Substitutions in an antibody Fv modelled against a Lentilactobacillus MerR-type protein

The target is a Lentilactobacillus protein containing a MerR-type helix-turn-helix domain, and the sequence used may represent only one domain of it. The site is a mostly helical surface where aromatic and aliphatic side chains lie among charged ones. All structures and binding effects described here are computed, not measured.

Target sequence: MKLTLNETAARFNVTPAVIDDYIKNGLVPSRTDATAVADFDETDMYWMDMVHCFIENGSSIDDVKQLIKHCNI

Starting Fv: VH: QVQLVQSGAEVKKPGASVKVSCKASGYTSNILSIVWVRQAPGQGLEWMGDLFPVLDKAFYSENFKGRVTMTRDTSTSTVYMELSSLRSEDTAVYYCARQDPRNPWFDHWGQGTLVTVSS VL: DIQMTQSPSSLSASVGDRVTITCQASQDIYYSLSWYQQKPGKAPKLLIYYADNLEDGVPSRFSGSGSGQDYTLTISSLQPEDFATYYCLQSLNGRWTFGQGTKLEIK

Predicted structure:
């Protein structure tokens, strides 16, 4: 399964720019590029689900980066 | 591999509180969150909330009306779920489970803790 | 909240039968669905993640399918050890909802 950037943005009810910002901040460690050009697979969507949940519930970008660093991903 | 070991069964009176522990052992750096799920006798599974130990941040189900608190003790690799103002309908088996940072599902579960609320 | 309607609530089948269990979400959940098996007195066990991915160590007779709001667990040839209750779980946006469960009895 793969979702496009627009489908991913629709899934989270955000703009594509928000998704791109997550990637540029290193919040989707399964992505090997710094852009949202490639479609999103299951592993990308897992991180997107988690990141979005934290951000929507008031966590900072730095909090999420710390979590990712702790998990050695 | 990670193992989750929960505290033993508890018998409580209505209005009391219960605190159930979930101790992680083995390779614990792969725990993103600890989820709590309960199951009343003969009933299905009900999500209660989850705790992300690294951030000490918890998210709770609306169904518990602020009666649930989840905390951690990093020195013992233990998380706790405390449920207050107990009612008879809170009688259930309470499970903890882990969420792996690489997998968006709950792949390891504790053995369950029976909490009985009776007058 | 996203509601998950699981059906049937119970069924009986013979060893060797093909069995299907369905879950319907109240909105599109974009493959954010997993399936669990629970035997009496035991914790649930993960079978299928992200709609159609088989968990390591789970027999290949188990499979998942679906998209949008409609998801299916299939057991292609029922075995005696498959007697259990099965649950779906949606995990869209970190908000977890279990289906009501399907009790599978083997004749």
């Amino acid at each position: 399964m793969k979702l496009t950037l627009n489908e991913t943005a629709a899934r989270f009810n955000v703009t594509p720019a928000v998704i791109d910002d997550y990637i540029k901040n290193g919040l989707v460690p399964s992505r090997t590029d710094a852009t949202a050009v490639a479609d999103f697979d299951e592993t990308d969507m897992y991180w997107m689900d988690m990141v979005h949940c934290f951000i929507e519930n008031g966590s900072s970008i730095d909090d999420v980066k710390q979590l990712i660093k702790h998990c050695n991903i | 591999q990670v193992q989750l070991v929960q505290s033993g069964a508890e018998v409580k009176k209505p209005g009391a509180s219960v605190k159930v522990s979930c101790k992680a052992s083995g390779y614990t750096s792969n725990i993103l969150s600890i989820v709590w799920v309960r199951q009343a006798p003969g009933q299905g599974l009900e999500w209660m909330g989850d705790l992300f130990p690294v951030l000490d941040k918890a998210f709770y189900s609306e169904n518990f009306k602020g009666r649930v608190t989840m905390t951690r003790d990093t020195s013992t690799s233990t998380v706790y779920m405390e449920l207050s103002s107990l009612r008879s309908e809170d009688t259930a088996v309470y499970y903890c489970a882990r969420q792996d940072p690489r997998n968006p599902w709950f792949d390891h579960w504790g053995q369950g803790t029976l909490v009985t609320v009776s007058s | 909240d996203i509601q998950m309607t699981q059906s049937p609530s119970s069924l009986s089948a013979s060893v060797g039968d093909r069995v299907t269990i369905t879950c319907q979400a109240s909105q599109d959940i974009y493959y954010s669905l997993s399936w669990y098996q629970q035997k009496p007195g035991k914790a649930p066990k993960l079978l299928i993640y992200y709609a159609d991915n088989l968990e390591d160590g789970v027999p290949s007779r188990f499979s998942g399918s679906g998209s949008g709001q409609d998801y299916t667990l299939t057991i292609s040839s029922l075995q005696p050890e498959d007697f259990a209750t099965y649950y779906c779980l949606q995990s869209l946006n970190g908000r977890w909802t279990f289906g009501q469960g399907t009790k599978l009895e083997i004749k």

Numbering is sequential along each chain and follows no antibody scheme. Binder residues are labelled VH or VL, and residues without a chain label belong to the target. In the starting model, VH covers a largely hydrophobic patch that includes Y46, M50, F54 and L67, while VL meets M1, R11, E42 and M45. Each mutant is compared with the parent, meaning the best design up to that point.

1. The VH F59M mutant is compared with the parent, and its predicted binding is judged about equivalent. In the parent, this CDR-H2 phenylalanine rests against target F54 and N57. Methionine keeps a hydrophobic side chain but gives up the ring. The mutant cannot be placed confidently on the target, so it is uncertain whether methionine makes the same contacts. The parent is kept.

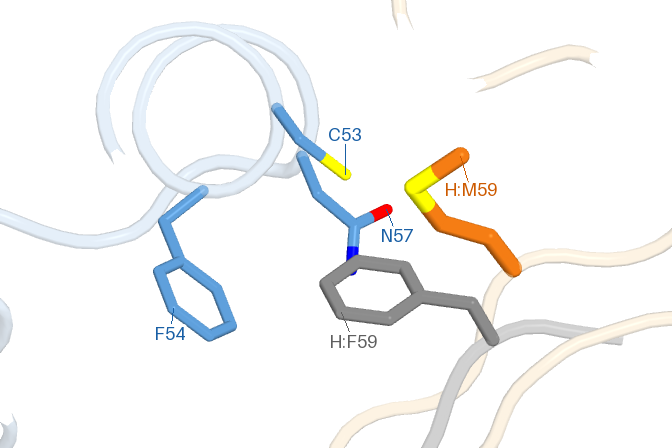
The VH F59M substitution near target C53, F54 and N57, with the old side chain in gray, the new one in orange and target residues in blue. Throughout, dashed lines are the polar contacts of just the one model drawn; the text goes by what most predictions agree on, which may be fewer bonds.

2. With VH P101Y and VL Y31F, predicted binding worsens. In the parent, VH P101 in CDR-H3 lies against target W47 and C71, and VL Y31 in CDR-L1 touches M1. The first substitution replaces a compact, backbone-constraining residue with a bulky one, and the second removes a hydroxyl. A change in CDR-H3 shape is plausible, but there is no reliable pose to examine and neither substitution is tested alone. Both are discarded.

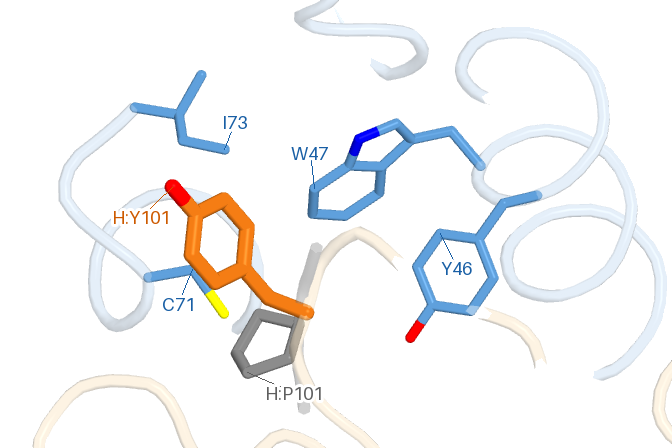
The VH P101Y substitution near target Y46, W47, C71 and I73.

3. Grafting VH S29D and VH N103S onto the parent leaves its modelled grip on the target essentially unchanged. VH position 29 in CDR-H1 only grazes target H70 and C71, whether it holds serine or aspartate. VH position 103 in CDR-H3 likewise stays at the fringe of Y46. Such marginal contacts probably leave little to gain or lose from small polar replacements. The parent stays as it is.

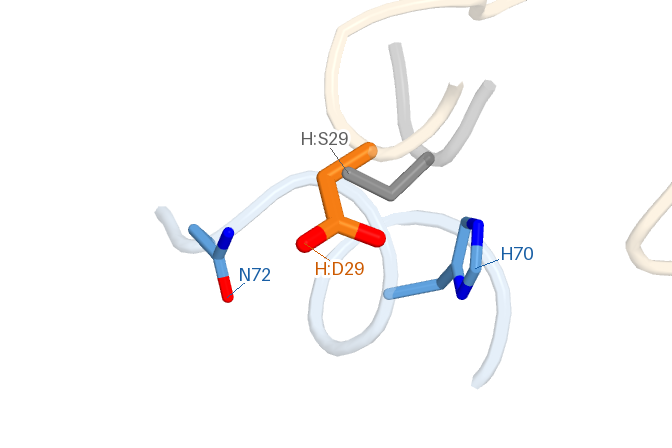
The VH S29D substitution near target H70 and N72.

4. Relative to the parent, VH D107F makes the predicted interaction stronger. Neither residue at this CDR-H3 position touches the target consistently, and the differences appear elsewhere. VH Q99 gains a hydrogen bond to Y46 as the VH D100 backbone loses one, and VH L32 takes over from VH P101 against C71. The VH S29 backbone gains a hydrogen bond to H70, while VL S32 loses its bond to R11. Exchanging a charge for an aromatic ring may resettle the loop, although the contacts do not establish a cause. This mutant becomes the parent.

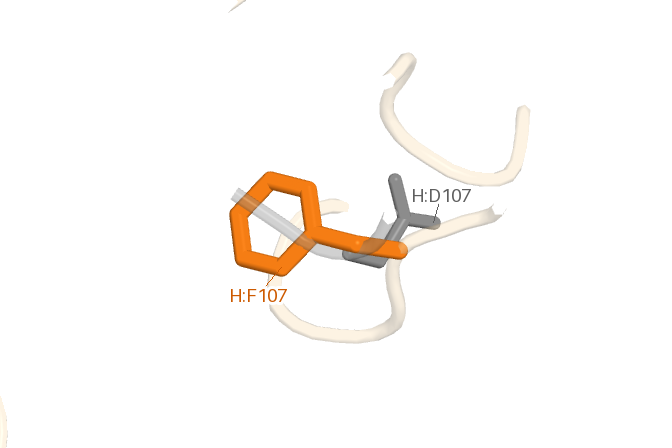
The VH D107F substitution, with no target residue close enough to be drawn.

5. The mutant carrying VL Y30D and VL N93K is evaluated next, and its computed binding is judged worse. In CDR-L1, the aspartate keeps the tyrosine's contact with target R11 and adds a salt bridge. In CDR-L3, the lysine trades the asparagine's hydrogen bond to R11 for packing and a hydrogen bond with H52. VL Y50 gains a hydrogen bond to R11, but VL L92 leaves that residue, and VL D52 loses M1 and approaches the like-charged E42. The new polar contacts may not repay the lost packing and added repulsion. Neither substitution is retained.

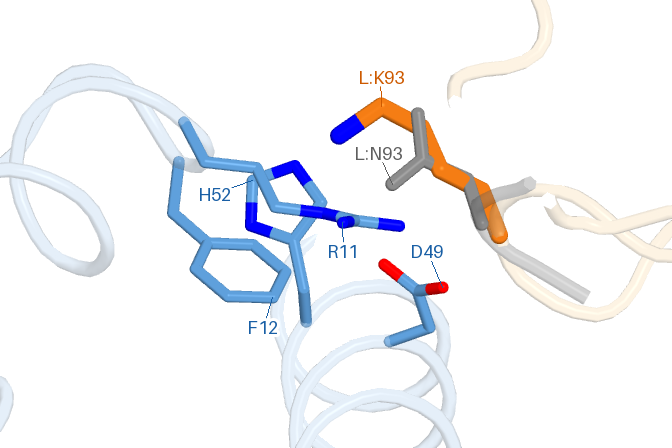
The VL N93K substitution near target R11, F12, D49 and H52.

6. With VH F52Y and VL N93L, predicted binding improves greatly. The CDR-H2 tyrosine sits against target M50, F54 and L67 just as the phenylalanine does. The CDR-L3 leucine gives up the hydrogen bond to R11, packs against F12 and H52, and bonds to D49 through its backbone. VL S32 also recovers its hydrogen bond to R11, while the VH S29 bond to H70 disappears. A nonpolar side chain seems well suited to the rings of F12 and H52, but the gain cannot be assigned to either substitution alone. Both are carried into the new parent.

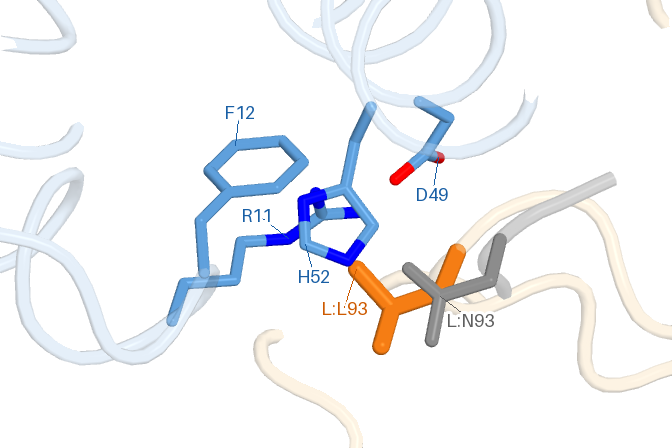
The VL N93L substitution near target R11, F12, D49 and H52.

7. Introducing VH L55T loosens the modelled grip on the target. The CDR-H2 leucine spans target F54, D63 and L67, whereas threonine reaches only F54 and L67. VH W105 also loses its packing against Y46. The shorter, more polar side chain probably covers this largely hydrophobic surface less completely. Leucine is retained.

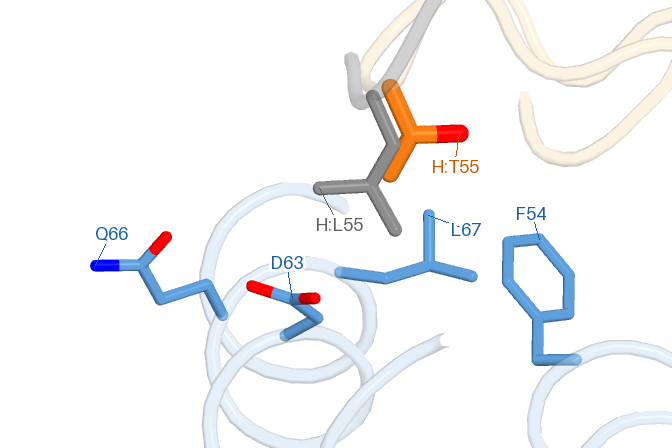
The VH L55T substitution near target F54, D63, Q66 and L67.

8. Relative to the parent, VH V54L and VH P104D make the predicted interaction much weaker. At VH position 54 in CDR-H2, leucine contacts target L67 and H70 as valine does. In CDR-H3, VH P104 rests on Y46, but the aspartate finds no lasting partner. VH Q99 loses its hydrogen bond to Y46 and VH L55 loses D63, while VH P101 gains Y46 and W47 and VH R102 gains I73. Replacing a rigid, nonpolar ring with a charge may disturb the loop around Y46, though the larger leucine could also contribute. The pair is discarded.

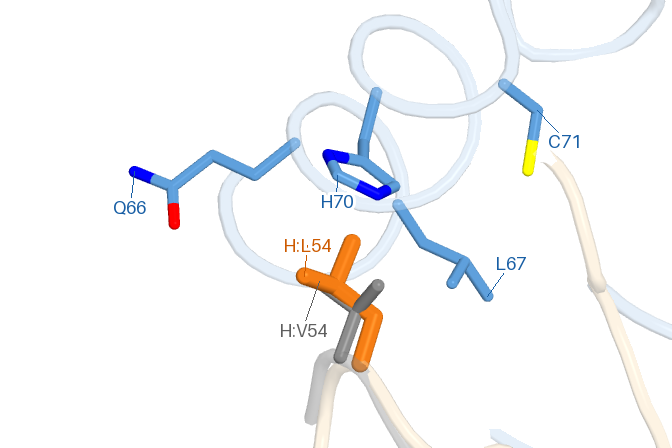
The VH V54L substitution near target Q66, L67, H70 and C71.

9. The mutant with VL Y30M and VL S91I is assessed, and its predicted binding is judged worse. Methionine keeps the contact with target R11 and extends to L3. In CDR-L3, the serine skims D49, and the isoleucine brushes R11 and Y46 as well without packing firmly. New backbone hydrogen bonds link VL I29 to R11 and VL G94 to D49, but VL L92 loses R11 and VH L32 loses M50. Both mutants lacking VL Y30 fare worse, consistent with an aromatic face suiting the arginine, although each carries a second substitution. The parent is unchanged.

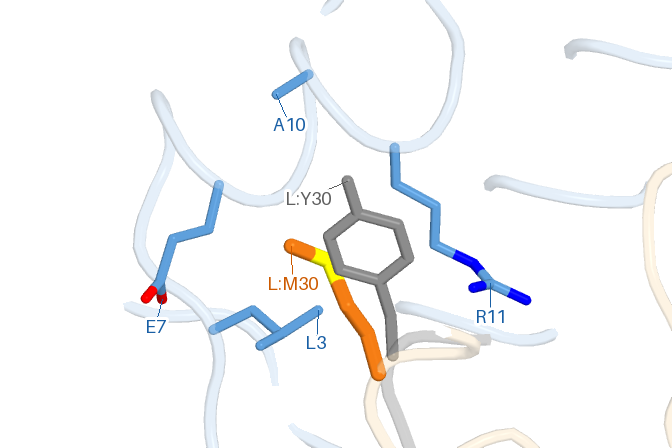
The VL Y30M substitution near target L3, E7, A10 and R11.

10. With VL S32R, predicted binding worsens sharply. The CDR-L1 serine hydrogen-bonds to target R11, whereas the arginine forms a salt bridge with D49. Packing is lost between VH Q99 and Y46, VL Y31 and L3, and VL D52 and M1, while VH gains contacts around C71 and I73. A long, positive side chain next to R11 may crowd the site and shift the Fv, at a cost the salt bridge does not cover. Serine is retained.

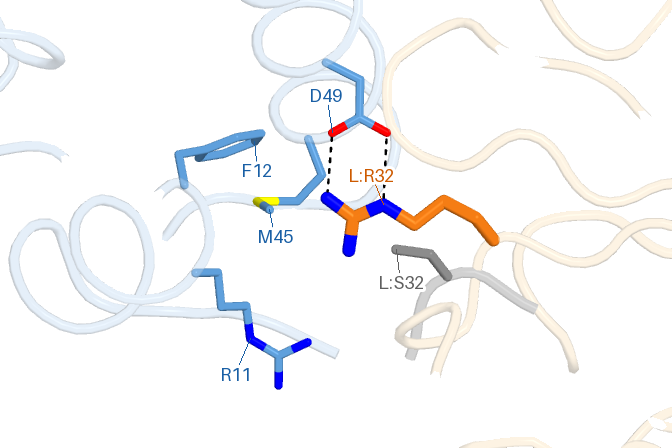
The VL S32R substitution near target R11, F12, M45 and D49.

11. Grafting VH L55H and VL G94D onto the parent greatly loosens its computed grip. Histidine keeps target L67 but loses the leucine's contacts with F54 and D63, and VH L32 again loses M50. In CDR-L3, the glycine only grazes D49, and the aspartate grazes D49 and C53. Poorer hydrophobic coverage at VH position 55 would agree with the threonine result, and a carboxylate near D49 may add a penalty of its own. Neither substitution is carried forward.

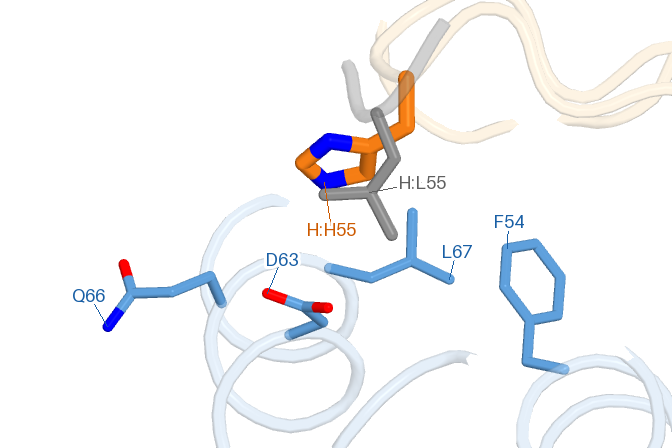
The VH L55H substitution near target F54, D63, Q66 and L67.

12. Relative to the parent, VL L92Y makes the predicted interaction stronger. The CDR-L3 leucine packs against target R11, and tyrosine preserves this contact while adding a hydrogen bond to the R11 backbone. The contacts of VL Y31 with L3 and VL D52 with M1 are lost. Tyrosine probably suits the position because it offers the arginine both a flat surface and a polar group. This mutant becomes the parent.

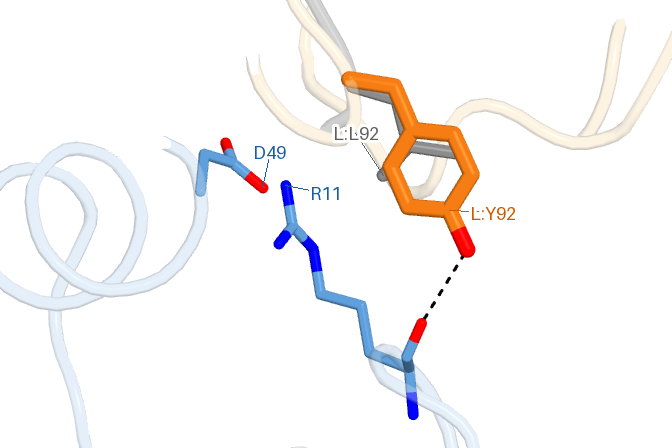
The VL L92Y substitution near target R11 and D49.

13. The VH Y52K mutant is set against the parent, and its predicted binding is judged far worse. The tyrosine, like the original phenylalanine, lies against the hydrophobic cluster of target M50, F54 and L67. Lysine would remove the ring and bring a charge to this nonpolar surface. That explanation is tentative, because modelling yields no dependable pose for the mutant. Tyrosine is retained.

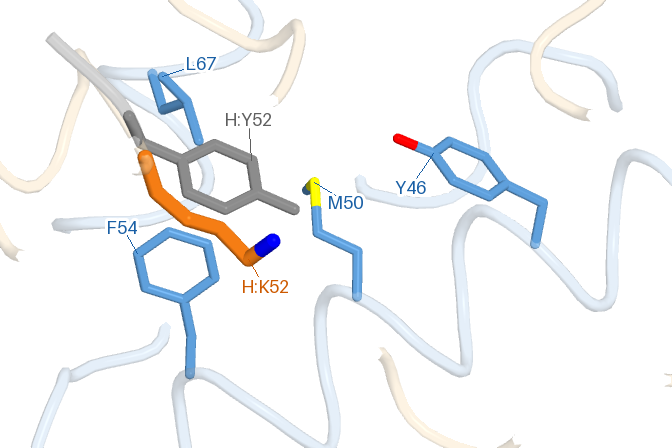
The VH Y52K substitution, laid onto the parent's pose, near target Y46, M50, F54 and L67.

14. With VH F59L, predicted binding worsens markedly. The phenylalanine now contacts target C53, F54 and N57, and leucine keeps only C53 and N57. VH K57 also loses its hydrogen bond to the N57 backbone, VH L32 exchanges M50 for C71, and framework residue VL Y49 leaves E42. Methionine appears tolerated here in an earlier parent, albeit with an uncertain pose, so the problem may be leucine's branching or limited reach toward F54 more than the absence of a ring. Phenylalanine is retained.

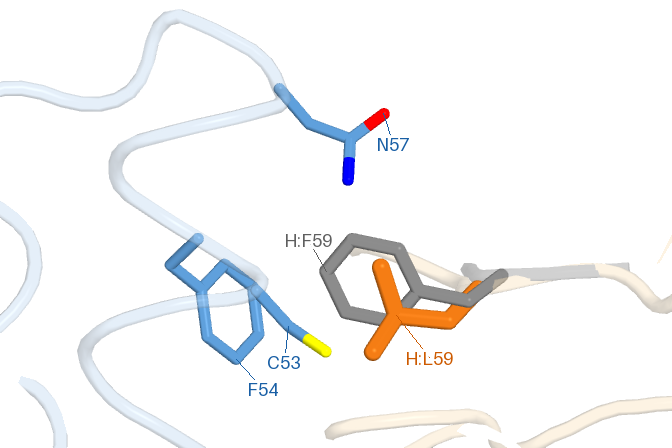
The VH F59L substitution near target C53, F54 and N57.

15. Adding VH N30Y and VL I29P loosens the modelled grip on the target. In CDR-H1, the asparagine only skims target C71 and N72, while tyrosine packs against H70 and C71. In CDR-L1, isoleucine and proline both make slight contact with R11. VH L32 trades Y46 for C71, and the VL L93 backbone loses its hydrogen bond to D49, although CDR-H3 gains contacts with W47 and E42. Proline may distort CDR-L1, or tyrosine may draw VH toward the edge of the site, and the paired mutant cannot distinguish these possibilities. Both substitutions are discarded.

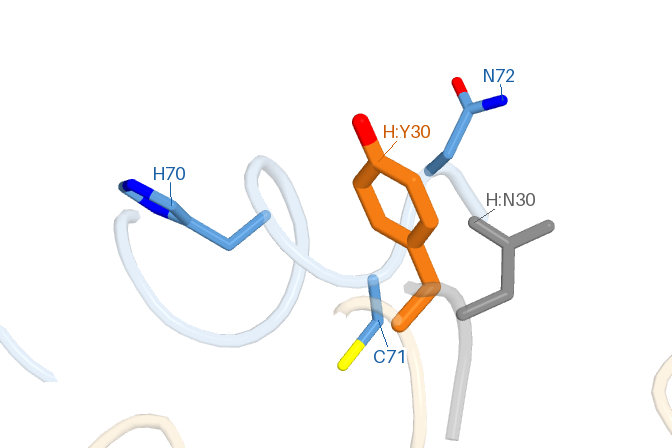
The VH N30Y substitution near target H70, C71 and N72.

The best design overall is mutant 12, which carries VH F52Y, VH D107F, VL L92Y and VL N93L. It is predicted to bind far better than the starting Fv, and its interface is modelled with confidence.

Final Fv: VH: QVQLVQSGAEVKKPGASVKVSCKASGYTSNILSIVWVRQAPGQGLEWMGDLYPVLDKAFYSENFKGRVTMTRDTSTSTVYMELSSLRSEDTAVYYCARQDPRNPWFFHWGQGTLVTVSS VL: DIQMTQSPSSLSASVGDRVTITCQASQDIYYSLSWYQQKPGKAPKLLIYYADNLEDGVPSRFSGSGSGQDYTLTISSLQPEDFATYYCLQSYLGRWTFGQGTKLEIK

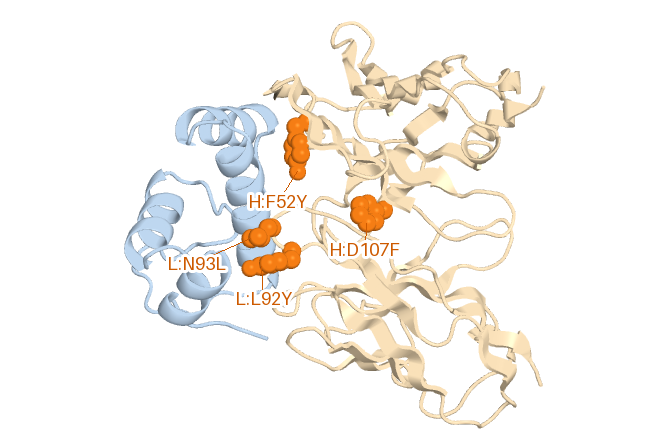
The whole final complex, with the target in pale blue, the binder in pale orange and side chains that differ from the start as orange spheres.

For this target, the predictions favor close hydrophobic coverage of M50, F54 and L67. This comes from an aromatic residue at VH 52, leucine at VH 55 and phenylalanine at VH 59, supported by VH L32 and VH V54. Target Y46 is enclosed by VH L32, VH P104 and VH W105 and takes a hydrogen bond from VH Q99. Away from direct contact, phenylalanine is favored over aspartate at VH 107.

On the VL side, the predictions favor surrounding R11 with neutral partners: tyrosines at VL 30 and VL 92, and a small hydrogen-bonding serine at VL 32. The preferred design also places leucine at VL 93 against F12 and H52, and keeps VL Y50 against M1, E42 and M45.

The predictions argue against polar or charged residues on the hydrophobic patch, side chains that lose contact with F54, and a long positive residue at VL 32. Replacing the CDR-H3 prolines also looks unfavorable, though this is tested only in paired substitutions. Both mutants that add a salt bridge are predicted to bind worse, so a new charge pair is worth judging together with the packing it displaces.